# Tuning a nanobody against DNA polymerase V

The target is DNA polymerase V from Moraxellaceae, and the sequence used here may cover just one domain.

Target sequence: MTSTYPLTAFEIKPVVITTETYHIPIALERVSAGFPSPAAEYMDGSIDLNKHLIKNKKSTFIVRVNSMSMRDAGISIDDELVVDRSVTAECGDIVIALINNEFTVKTLIIETLESDQQKVWLRAENPEFKSIYPRDNEDIEVWGVVTAVIKNVYKRRRKRS

Starting nanobody (VHH): QVQLQESGGGLVQAGGSLRLSCAKSGRTSVRGAMGWFRQAPGKEREFVAAISRSGDDTNYADSVKGRFTILRDKGMNTAYLQMNSLEPEDTAVYYCAAGLQSGPPPGRYLFWGQGTQVTVSS

Modelled complex:
């Protein structure tokens, strides 16, 4: 028996883009884990993380994750999602959706049935969580499309007094 | 079967007003965004207006901004298009659409009505 509850308590913040541009070097060659490459230290280019991650400033938000329902998509609690509300959602996109006035993060599934009817549902990417199949009278709206995940793997924090 | 049914079209003099309605009927799980598109003879279907599920986000084509207003009912199954100061160039078949996101791209809309004719005489 599997019992899951969708978690909907998100922190949503608009992105703020400063006037300063930081150019961060990119390795021009692939770096293999556990196999150092001296050529990876020579870099001819750089990225501006804001331009790399943010296509439309006014439509882009950071959403903090508070659920494991997308674990198998690489999304864990305290990850930060880059969400673009200007992107048109397609089947298979990871979306922030509103259903019954609650936010959730799921994979959007749009199925075309033989009768040309479309069936829309939200897939959890974790077997311990239920997917959401809206009933005929339930609201569903895609709030935005997740375009990137920021995972902070460095867990040590400065002590606060 | 999901159906969107437009009503309120017809013939009107230039400068006049019409109010289109779109009611969603049948079994559907989508009560999200609703929008209006139009198609004049020999032209491509173009975006007119859209409204989000909450009603808080509206979007209008530049050609209708200030003249048309999109509204929706508290029950969330009906959208309206109030069209004021109509011009002959507004003559078209008007289509209601429903989908998951509001806004101009037609790919956001999963269900389409059959259309209602609006004719503006000079």
């Amino acid at each position: 028996m599997t019992s899951t509850y969708p978690l909907t308590a998100f922190e949503i913040k608009p992105v703020v883009i400063t006037t300063e541009t930081y150019h961060i070097p990119i390795a021009l060659e692939r770096v293999s884990a556990g196999f150092p490459s001296p050529a990876a230290e020579y870099m001819d280019g750089s990225i501006d993380l804001n331009k790399h991650l943010i296509k439309n400033k006014k439509s882009t938000f950071i959403v903090r994750v508070n659920s494991m329902s997308m674990r198998d998509a690489g999304i864990s609690i305290d990850d930060e999602l880059v969400v673009d509300r200007s992107v048109t959602a397609e089947c298979g996109d990871i979306v922030i959706a509103l259903i019954n006035n609650e936010f959730t993060v799921k994979t959007l599934i749009i199925e075309t049935l033989e009768s040309d009817q479309q069936k829309v549902w939200l897939r959890a990417e974790n077997p311990e969580f239920k997917s959401i199949y809206p009933r005929d009278n339930e609201d569903i709206e895609v709030w935005g499309v997740v375009t990137a995940v920021i995972k902070n793997v460095y867990k040590r924090r400065r002590k606060r007094s | 079967q999901v159906q969107l049914q437009e009503s309120g079209g017809g013939l009107v003099q230039a400068g006049g007003s019409l109010r289109l309605s779109c009611a969603k009927s049948g079994r559907t799980s989508v009560r999200g965004a609703m929008g209006w598109f139009r198609q004049a003879p020999g032209k491509e279907r173009e975006f007119v207006a859209a409204i989000s599920r909450s009603g808080d986000d509206t979007n209008y084509a530049d050609s209708v901004k200030g003249r048309f207003t999109i509204l929706r009912d508290k029950g969330m199954n009906t959208a309206y298009l109030q069209m004021n100061s109509l011009e002959p160039e507004d003559t078209a078949v008007y289509y209601c659409a429903a989908g998951l996101q509001s806004g101009p791209p037609p790919g956001r809309y999963l269900f389409w009505g059959q259309g209602t004719q609006v004719t503006v005489s000079s």

Residues are numbered sequentially along each chain, not by an antibody scheme. The site on the target combines hydrophobic strand residues (Leu108, Val120, Ile140, Val142), an acidic stretch from Asp136 to Glu141, and a loop from Arg85 to Ala89. The starting binder reaches it with all three of its binding loops, CDR1, CDR2 and CDR3.

Each candidate is built from the best design so far, the incumbent, and compared with it. All structures and outcomes here are model predictions, untested by experiment.

## R31K, G107S and R108G

Problem: In CDR1, Arg31 forms a salt bridge with target Asp139 and a hydrogen bond to the Asn137 backbone. In CDR3, Gly107 grazes target Thr88, while Arg108 hydrogen-bonds to Thr88 and the Ser86 backbone. How do lysine, serine and glycine compare?

Solution: The candidate ranks worse. All three new residues only brush the target, so the lost arginine bonds are the likely cost.

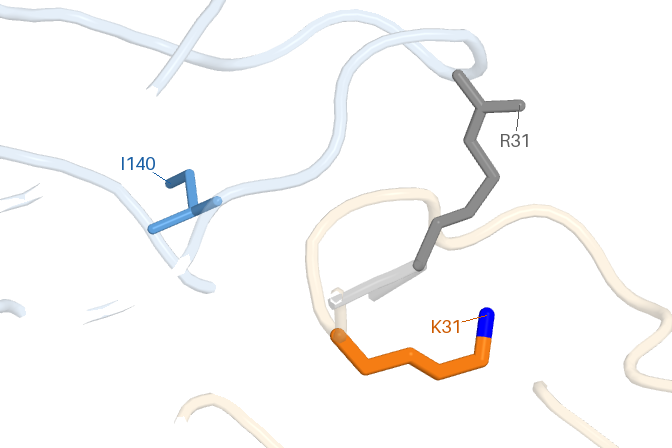
R31K near target Ile140, with the old binder laid onto the new pose (old side chain gray, new orange, target blue). In every panel, a dashed line is a polar contact in that particular model; the description keeps to bonds found in a majority of the models.

## R27N, Q101M and G107Q

Problem: Arg27 in CDR1 pairs with target Asp136. Gln101 in CDR3 hydrogen-bonds to the target backbone at Val87 and Ala89 and rests against Val142, while binder Gly107 skims target Thr88. What happens when all three change?

Solution: The candidate is far less likely to bind, by the model, which cannot place it reliably. Methionine lacks glutamine's hydrogen-bonding amide, one plausible cause among several.

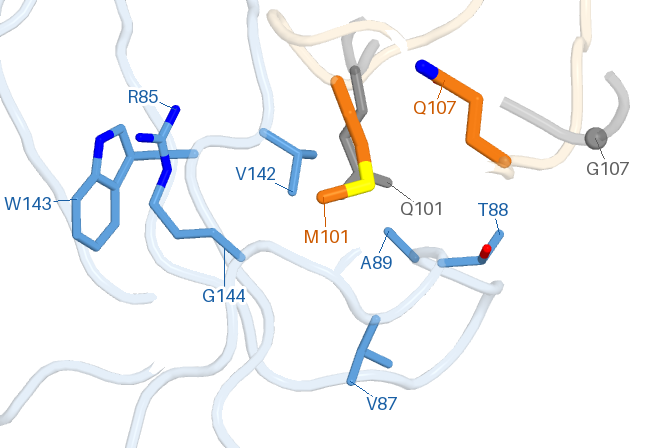
Q101M and G107Q with target Val87, Thr88, Ala89 and Val142.

## L100W and Q101L

Problem: Leu100 in CDR3 nestles among target Leu108, Val120, Ile140 and Val142, bonding backbone to backbone with Val142. Its neighbor Gln101 holds the target loop at Val87 and Ala89. How does a bulkier, more hydrophobic pair fare?

Solution: It ranks far worse, with no dependable pose. Tryptophan may crowd the hydrophobic patch, and leucine cannot reproduce glutamine's side-chain bonds.

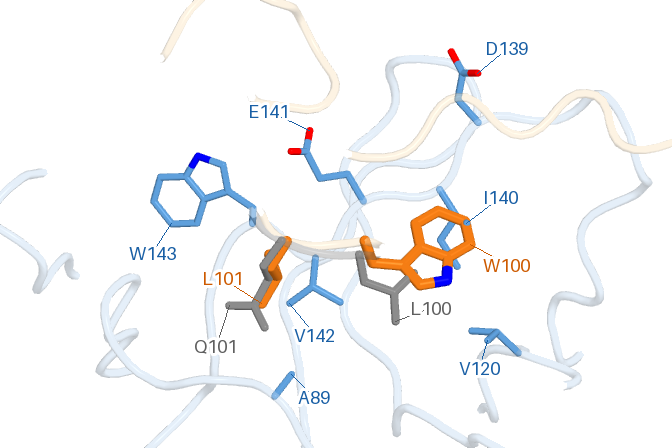
L100W and Q101L laid onto the earlier pose, with target Ala89, Val120, Ile140 and Val142.

## L100I and R108Y

Problem: Binder Leu100 occupies the hydrophobic patch, and Arg108 bonds to target Ser86 and Thr88. What do isoleucine and tyrosine do in their places?

Solution: The modelled interface deteriorates, and the binder docks differently. Ile100 now meets target Phe10, Ile12, Phe103 and Trp143. Tyr108 bonds to the target's Ile12 backbone and contacts Pro14 and Phe61. The move suggests that the original CDR3 fit is disrupted.

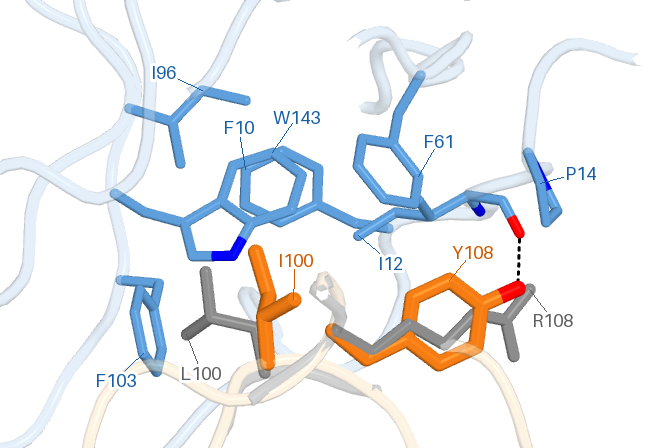
L100I and R108Y with target Phe10, Ile12, Phe61 and Trp143, the old binder laid onto the new pose.

## S29I and R53P

Problem: Ser29 in CDR1 lies against target Pro134 and Arg135. Arg53 in CDR2 forms a salt bridge with target Asp139 and hydrogen bonds with Asn101 and Glu141. What if both become nonpolar?

Solution: The ranking is about the same, so the incumbent stays. Ile29 makes only glancing contacts, Pro53 rests on target Glu141, and binder Asp57 loses its salt bridge to target Arg85. New backbone bonds from binder Arg31 to target Glu138 and Ile140 may offset the losses.

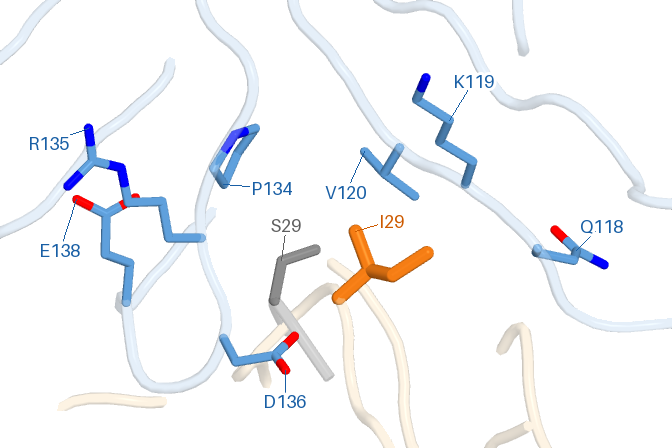
S29I with target Gln118, Pro134, Arg135 and Asp136.

## S29E, S54K and L100M

Problem: Binder Ser29 contacts target Pro134 and Arg135, Ser54 in CDR2 grazes target Glu141, and Leu100 sits in the hydrophobic patch. What comes of two new charges and a methionine?

Solution: The combination is expected to hurt. Glu29 and Lys54 find no firm partners. Met100 keeps the backbone bond, but trades packing against target Ile140 and Val142 for Ile110. Binder Arg31 also loses its hold on target Asn137. A new salt bridge from binder Lys24 to target Asp139 apparently does not compensate.

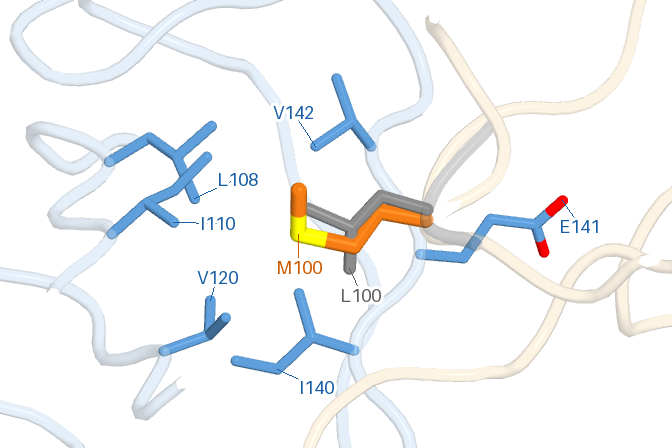
L100M with target Leu108, Ile110, Val120, Ile140 and Val142.

## R31S and R53S

Problem: Binder Arg31 and Arg53 both form salt bridges with target Asp139. What happens when both shrink to serine?

Solution: The model sees little difference, and the incumbent remains. Ser31 hardly reaches the target, Ser53 hydrogen-bonds to target Glu141, and binder Leu100 loses its packing against target Val142. Despite the acidic surface, these two salt bridges appear dispensable, perhaps because water competes well for exposed charges.

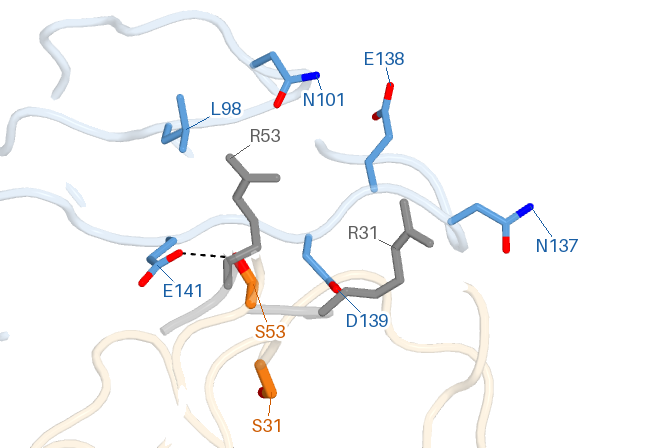
R53S and R31S with target Asn101, Asn137, Asp139 and Glu141.

## R53K, D57T and R108T

Problem: In CDR2, Arg53 pairs with target Asp139, and Asp57 with target Arg85. Binder Arg108 bonds to target Ser86 and Thr88. How do a lysine and two threonines compare?

Solution: They rank far worse, and the pose is uncertain. An earlier candidate loses both CDR2 salt bridges at little cost, so suspicion falls on R108T, though it is not isolated.

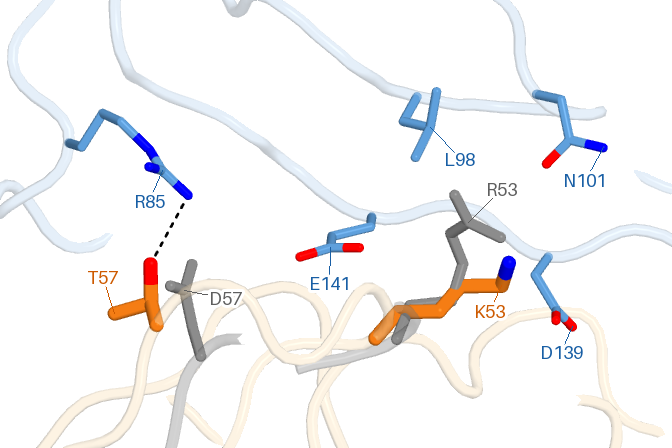
R53K and D57T with target Arg85, Asn101, Asp139 and Glu141.

## R31S, G107A and R108D

Problem: Binder Arg31 engages target Asn137 and Asp139. Gly107 and Arg108 face target Thr88, the arginine hydrogen-bonding to it. What follows from serine, alanine and a charge reversal?

Solution: Predicted binding becomes far less likely, with no trustworthy pose. R31S is tolerated in another combination, which points toward CDR3. Aspartate is short and cannot donate hydrogen bonds as arginine does.

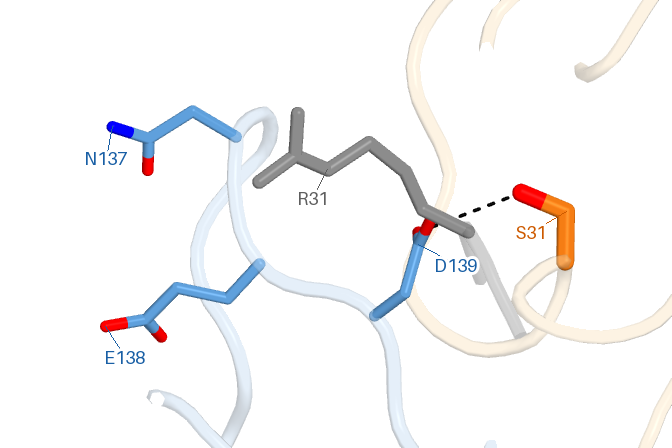
R31S with target Asn137, Glu138 and Asp139.

## G32V, Q101M and P105Q

Problem: Gly32 in CDR1 brushes target Ile140, and Pro105 in CDR3 brushes target Thr88. Binder Gln101 bonds to the target backbone at Val87 and Ala89. What does replacing them do?

Solution: This set is expected to hurt badly, and the model settles on no convincing pose. Loss of the Gln101 amide is again a plausible reason, although the other substitutions may contribute.

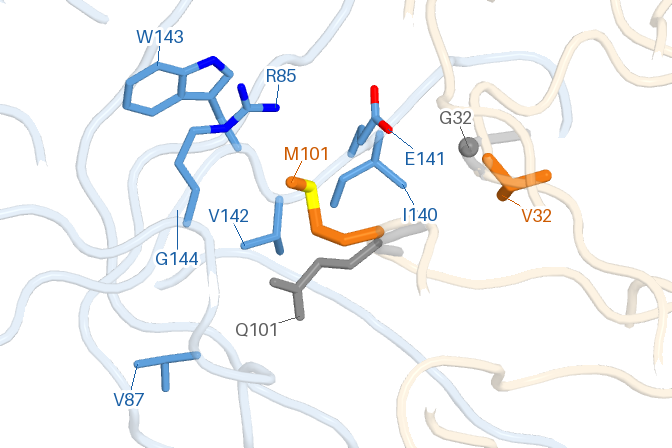
Q101M and G32V laid onto the earlier pose, with target Val87, Ile140 and Val142.

## R31F and R53P

Problem: Binder Arg31 and Arg53 share target Asp139 and make hydrogen bonds around it. What if they become phenylalanine and proline?

Solution: The candidate ranks better and becomes the incumbent. Phe31 lies against target Gln118 and Val120, and Pro53 against target Asp139 and Glu141. Binder Val30 gains a backbone bond to target Ile140. Since R53P also appears in a neutral candidate, the aromatic ring's nonpolar contact may be the difference, alone or together with proline.

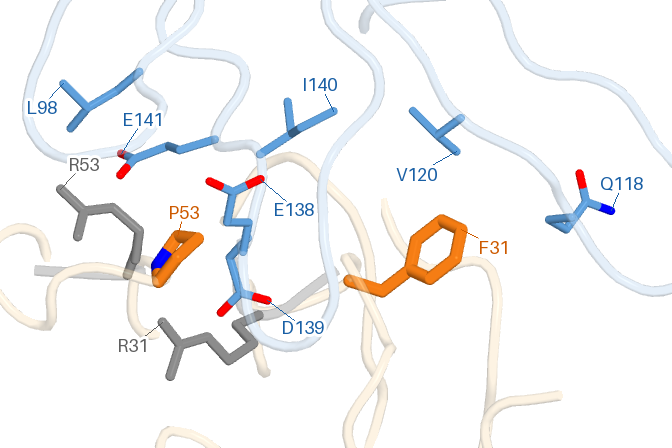
R53P and R31F with target Gln118, Val120, Asp139 and Glu141.

## V30G and D57E

Problem: Binder Val30 now touches target Val120 and Pro134 and bonds to the Ile140 backbone. Binder Asp57 pairs with target Arg85, close to the like charge of Glu141. What comes of removing one side chain and lengthening the other?

Solution: The modelled interface improves, and both substitutions carry forward. The Gly30 backbone bonds to target Glu138, Asp139 and Ile140, while Glu57 keeps aspartate's neighbors. Glycine may let CDR1 fit more closely along the target's main chain.

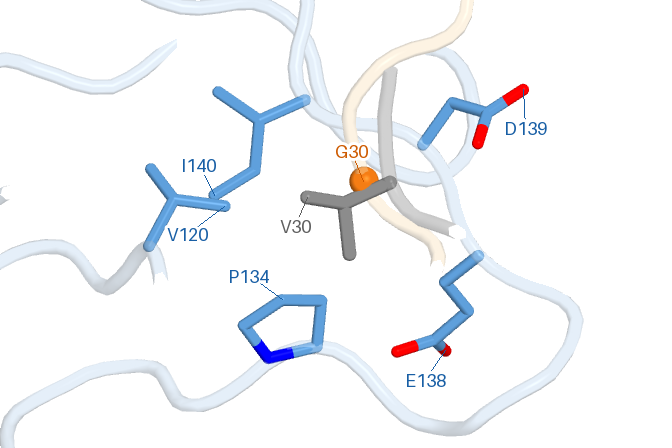
V30G with target Val120, Pro134, Glu138, Asp139 and Ile140.

## R108H and F111Q

Problem: In the incumbent, Arg108 bonds to target Thr88 and the backbone of Arg85, Ser86 and Val87. Phe111, also in CDR3, leans on target Gln118. How do histidine and glutamine fare?

Solution: They rank worse. His108 keeps Thr88 but loses the backbone bonds, probably for lack of reach, and Gln111 only skims Gln118. Gains elsewhere, including a salt bridge from binder Arg72 to target Asp139, seem insufficient.

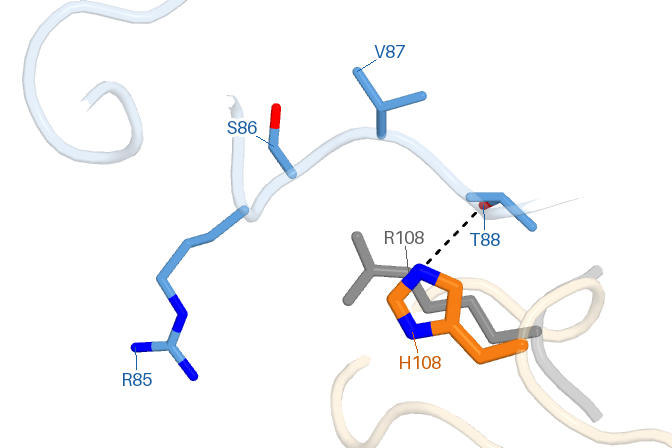
R108H with target Arg85, Ser86, Val87 and Thr88.

## G30I and F31R

Problem: Binder Gly30 bonds along target Glu138 to Ile140, and Phe31 contacts target Gln118 and Val120. What happens with isoleucine at 30 and the original arginine at 31?

Solution: The candidate is less likely to bind, by the model. Ile30 rests on target Val120 and Ile140 without glycine's hydrogen bonds, and Arg31 returns to target Asn137 and Asp139. Backbone pairing may be worth more here than the recovered salt bridge.

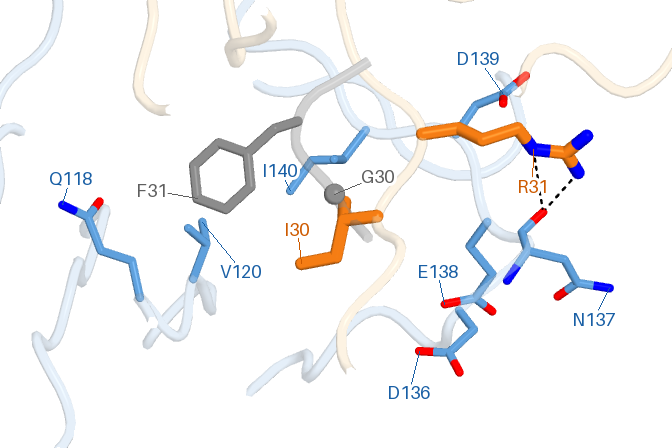
G30I and F31R with target Val120, Asn137, Asp139 and Ile140.

## G32Y, S52T and S102I

Problem: Binder Gly32 now grazes target Asp139, Ser52 in CDR2 grazes target Glu141, and Ser102 in CDR3 has no consistent contact. What do larger side chains do here?

Solution: They are expected to help, and all three join the incumbent. Tyr32 settles against target Ile140 and Thr52 against target Glu141, plausibly filling unused space. Ile102 has no steady partner, so contacts do not explain any role it has. Framework Val2 and Lys24 gain bonds to target Gln117 and Asp136, respectively, while binder Phe31 gives up its earlier packing and Gly30 its bond to target Glu138.

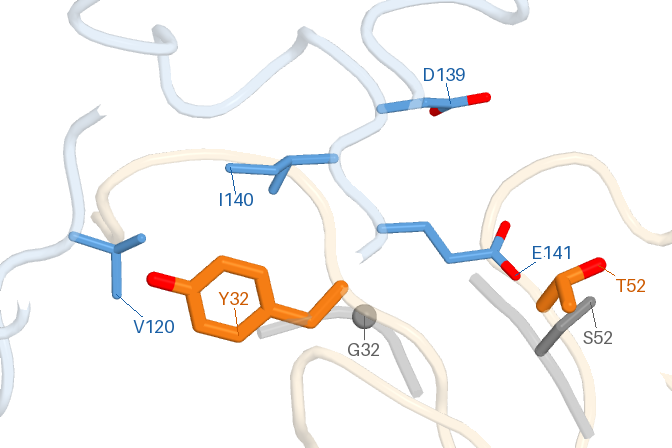
G32Y and S52T with target Val120, Asp139, Ile140 and Glu141.

## T52S, P53W and L100I

Problem: Binder Thr52 and Pro53 contact target Glu141, with proline also touching Asp139. Binder Leu100 occupies the hydrophobic patch. How do serine, tryptophan and isoleucine compare?

Solution: The modelled interface deteriorates sharply. Ser52 only brushes Glu141, and Trp53 finds no stable contact. Ile100 keeps most of leucine's partners but loses target Ile140, and the Val2 and Lys24 contacts disappear. Several losses of fit probably add up.

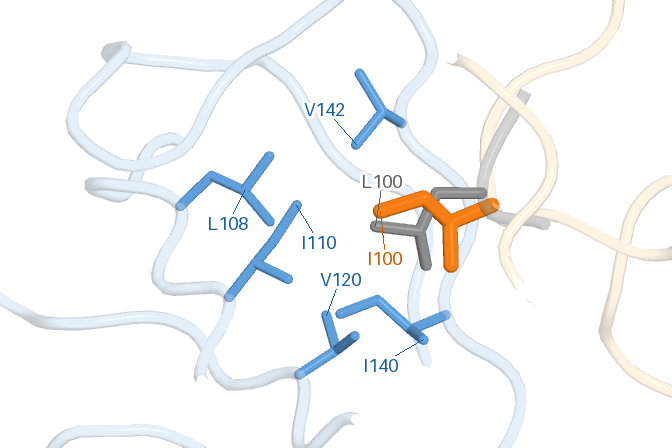
L100I with target Leu108, Val120, Ile140 and Val142.

## The resulting design

The best design is the incumbent produced by G32Y, S52T and S102I, which also carries R31F, R53P, V30G and D57E. It ranks far better than the start, and its interface is predicted with confidence.

Final sequence: QVQLQESGGGLVQAGGSLRLSCAKSGRTSGFYAMGWFRQAPGKEREFVAAITPSGDETNYADSVKGRFTILRDKGMNTAYLQMNSLEPEDTAVYYCAAGLQIGPPPGRYLFWGQGTQVTVSS

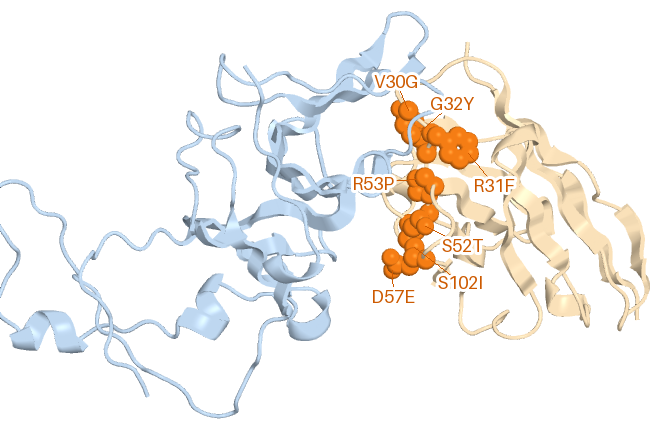
The final complex, with the target pale blue, the binder pale orange and side chains that differ from the start as orange spheres.

## What this target wants from a binder

The predictions favor keeping three CDR3 anchors: Leu100 for the target's hydrophobic patch, the Gln101 amide for the target backbone at Val87 and Ala89, and the long hydrogen-bond donor Arg108 for target Arg85 to Thr88. Every candidate that changes one of them ranks worse, although always alongside other substitutions.

Along the acidic stretch, the model appears to prefer shape and backbone pairing to the starting arginines. The favored CDR1 has a small Gly30 bonding to the target backbone at Pro134 and Arg135, Phe31 doing so at Glu138 and Ile140, and an aromatic Tyr32 against Ile140. In CDR2, compact Thr52 and Pro53 fit against target Glu141, and acidic Glu57 pairs with target Arg85. Positive charge still features, with framework Lys24 and Lys74 meeting target Asp136 and Asp139.

The predictions argue against reshaping binder Leu100, making position 101 hydrophobic or replacing Arg108 and, more tentatively, against a branched side chain at 30 or tryptophan at 53.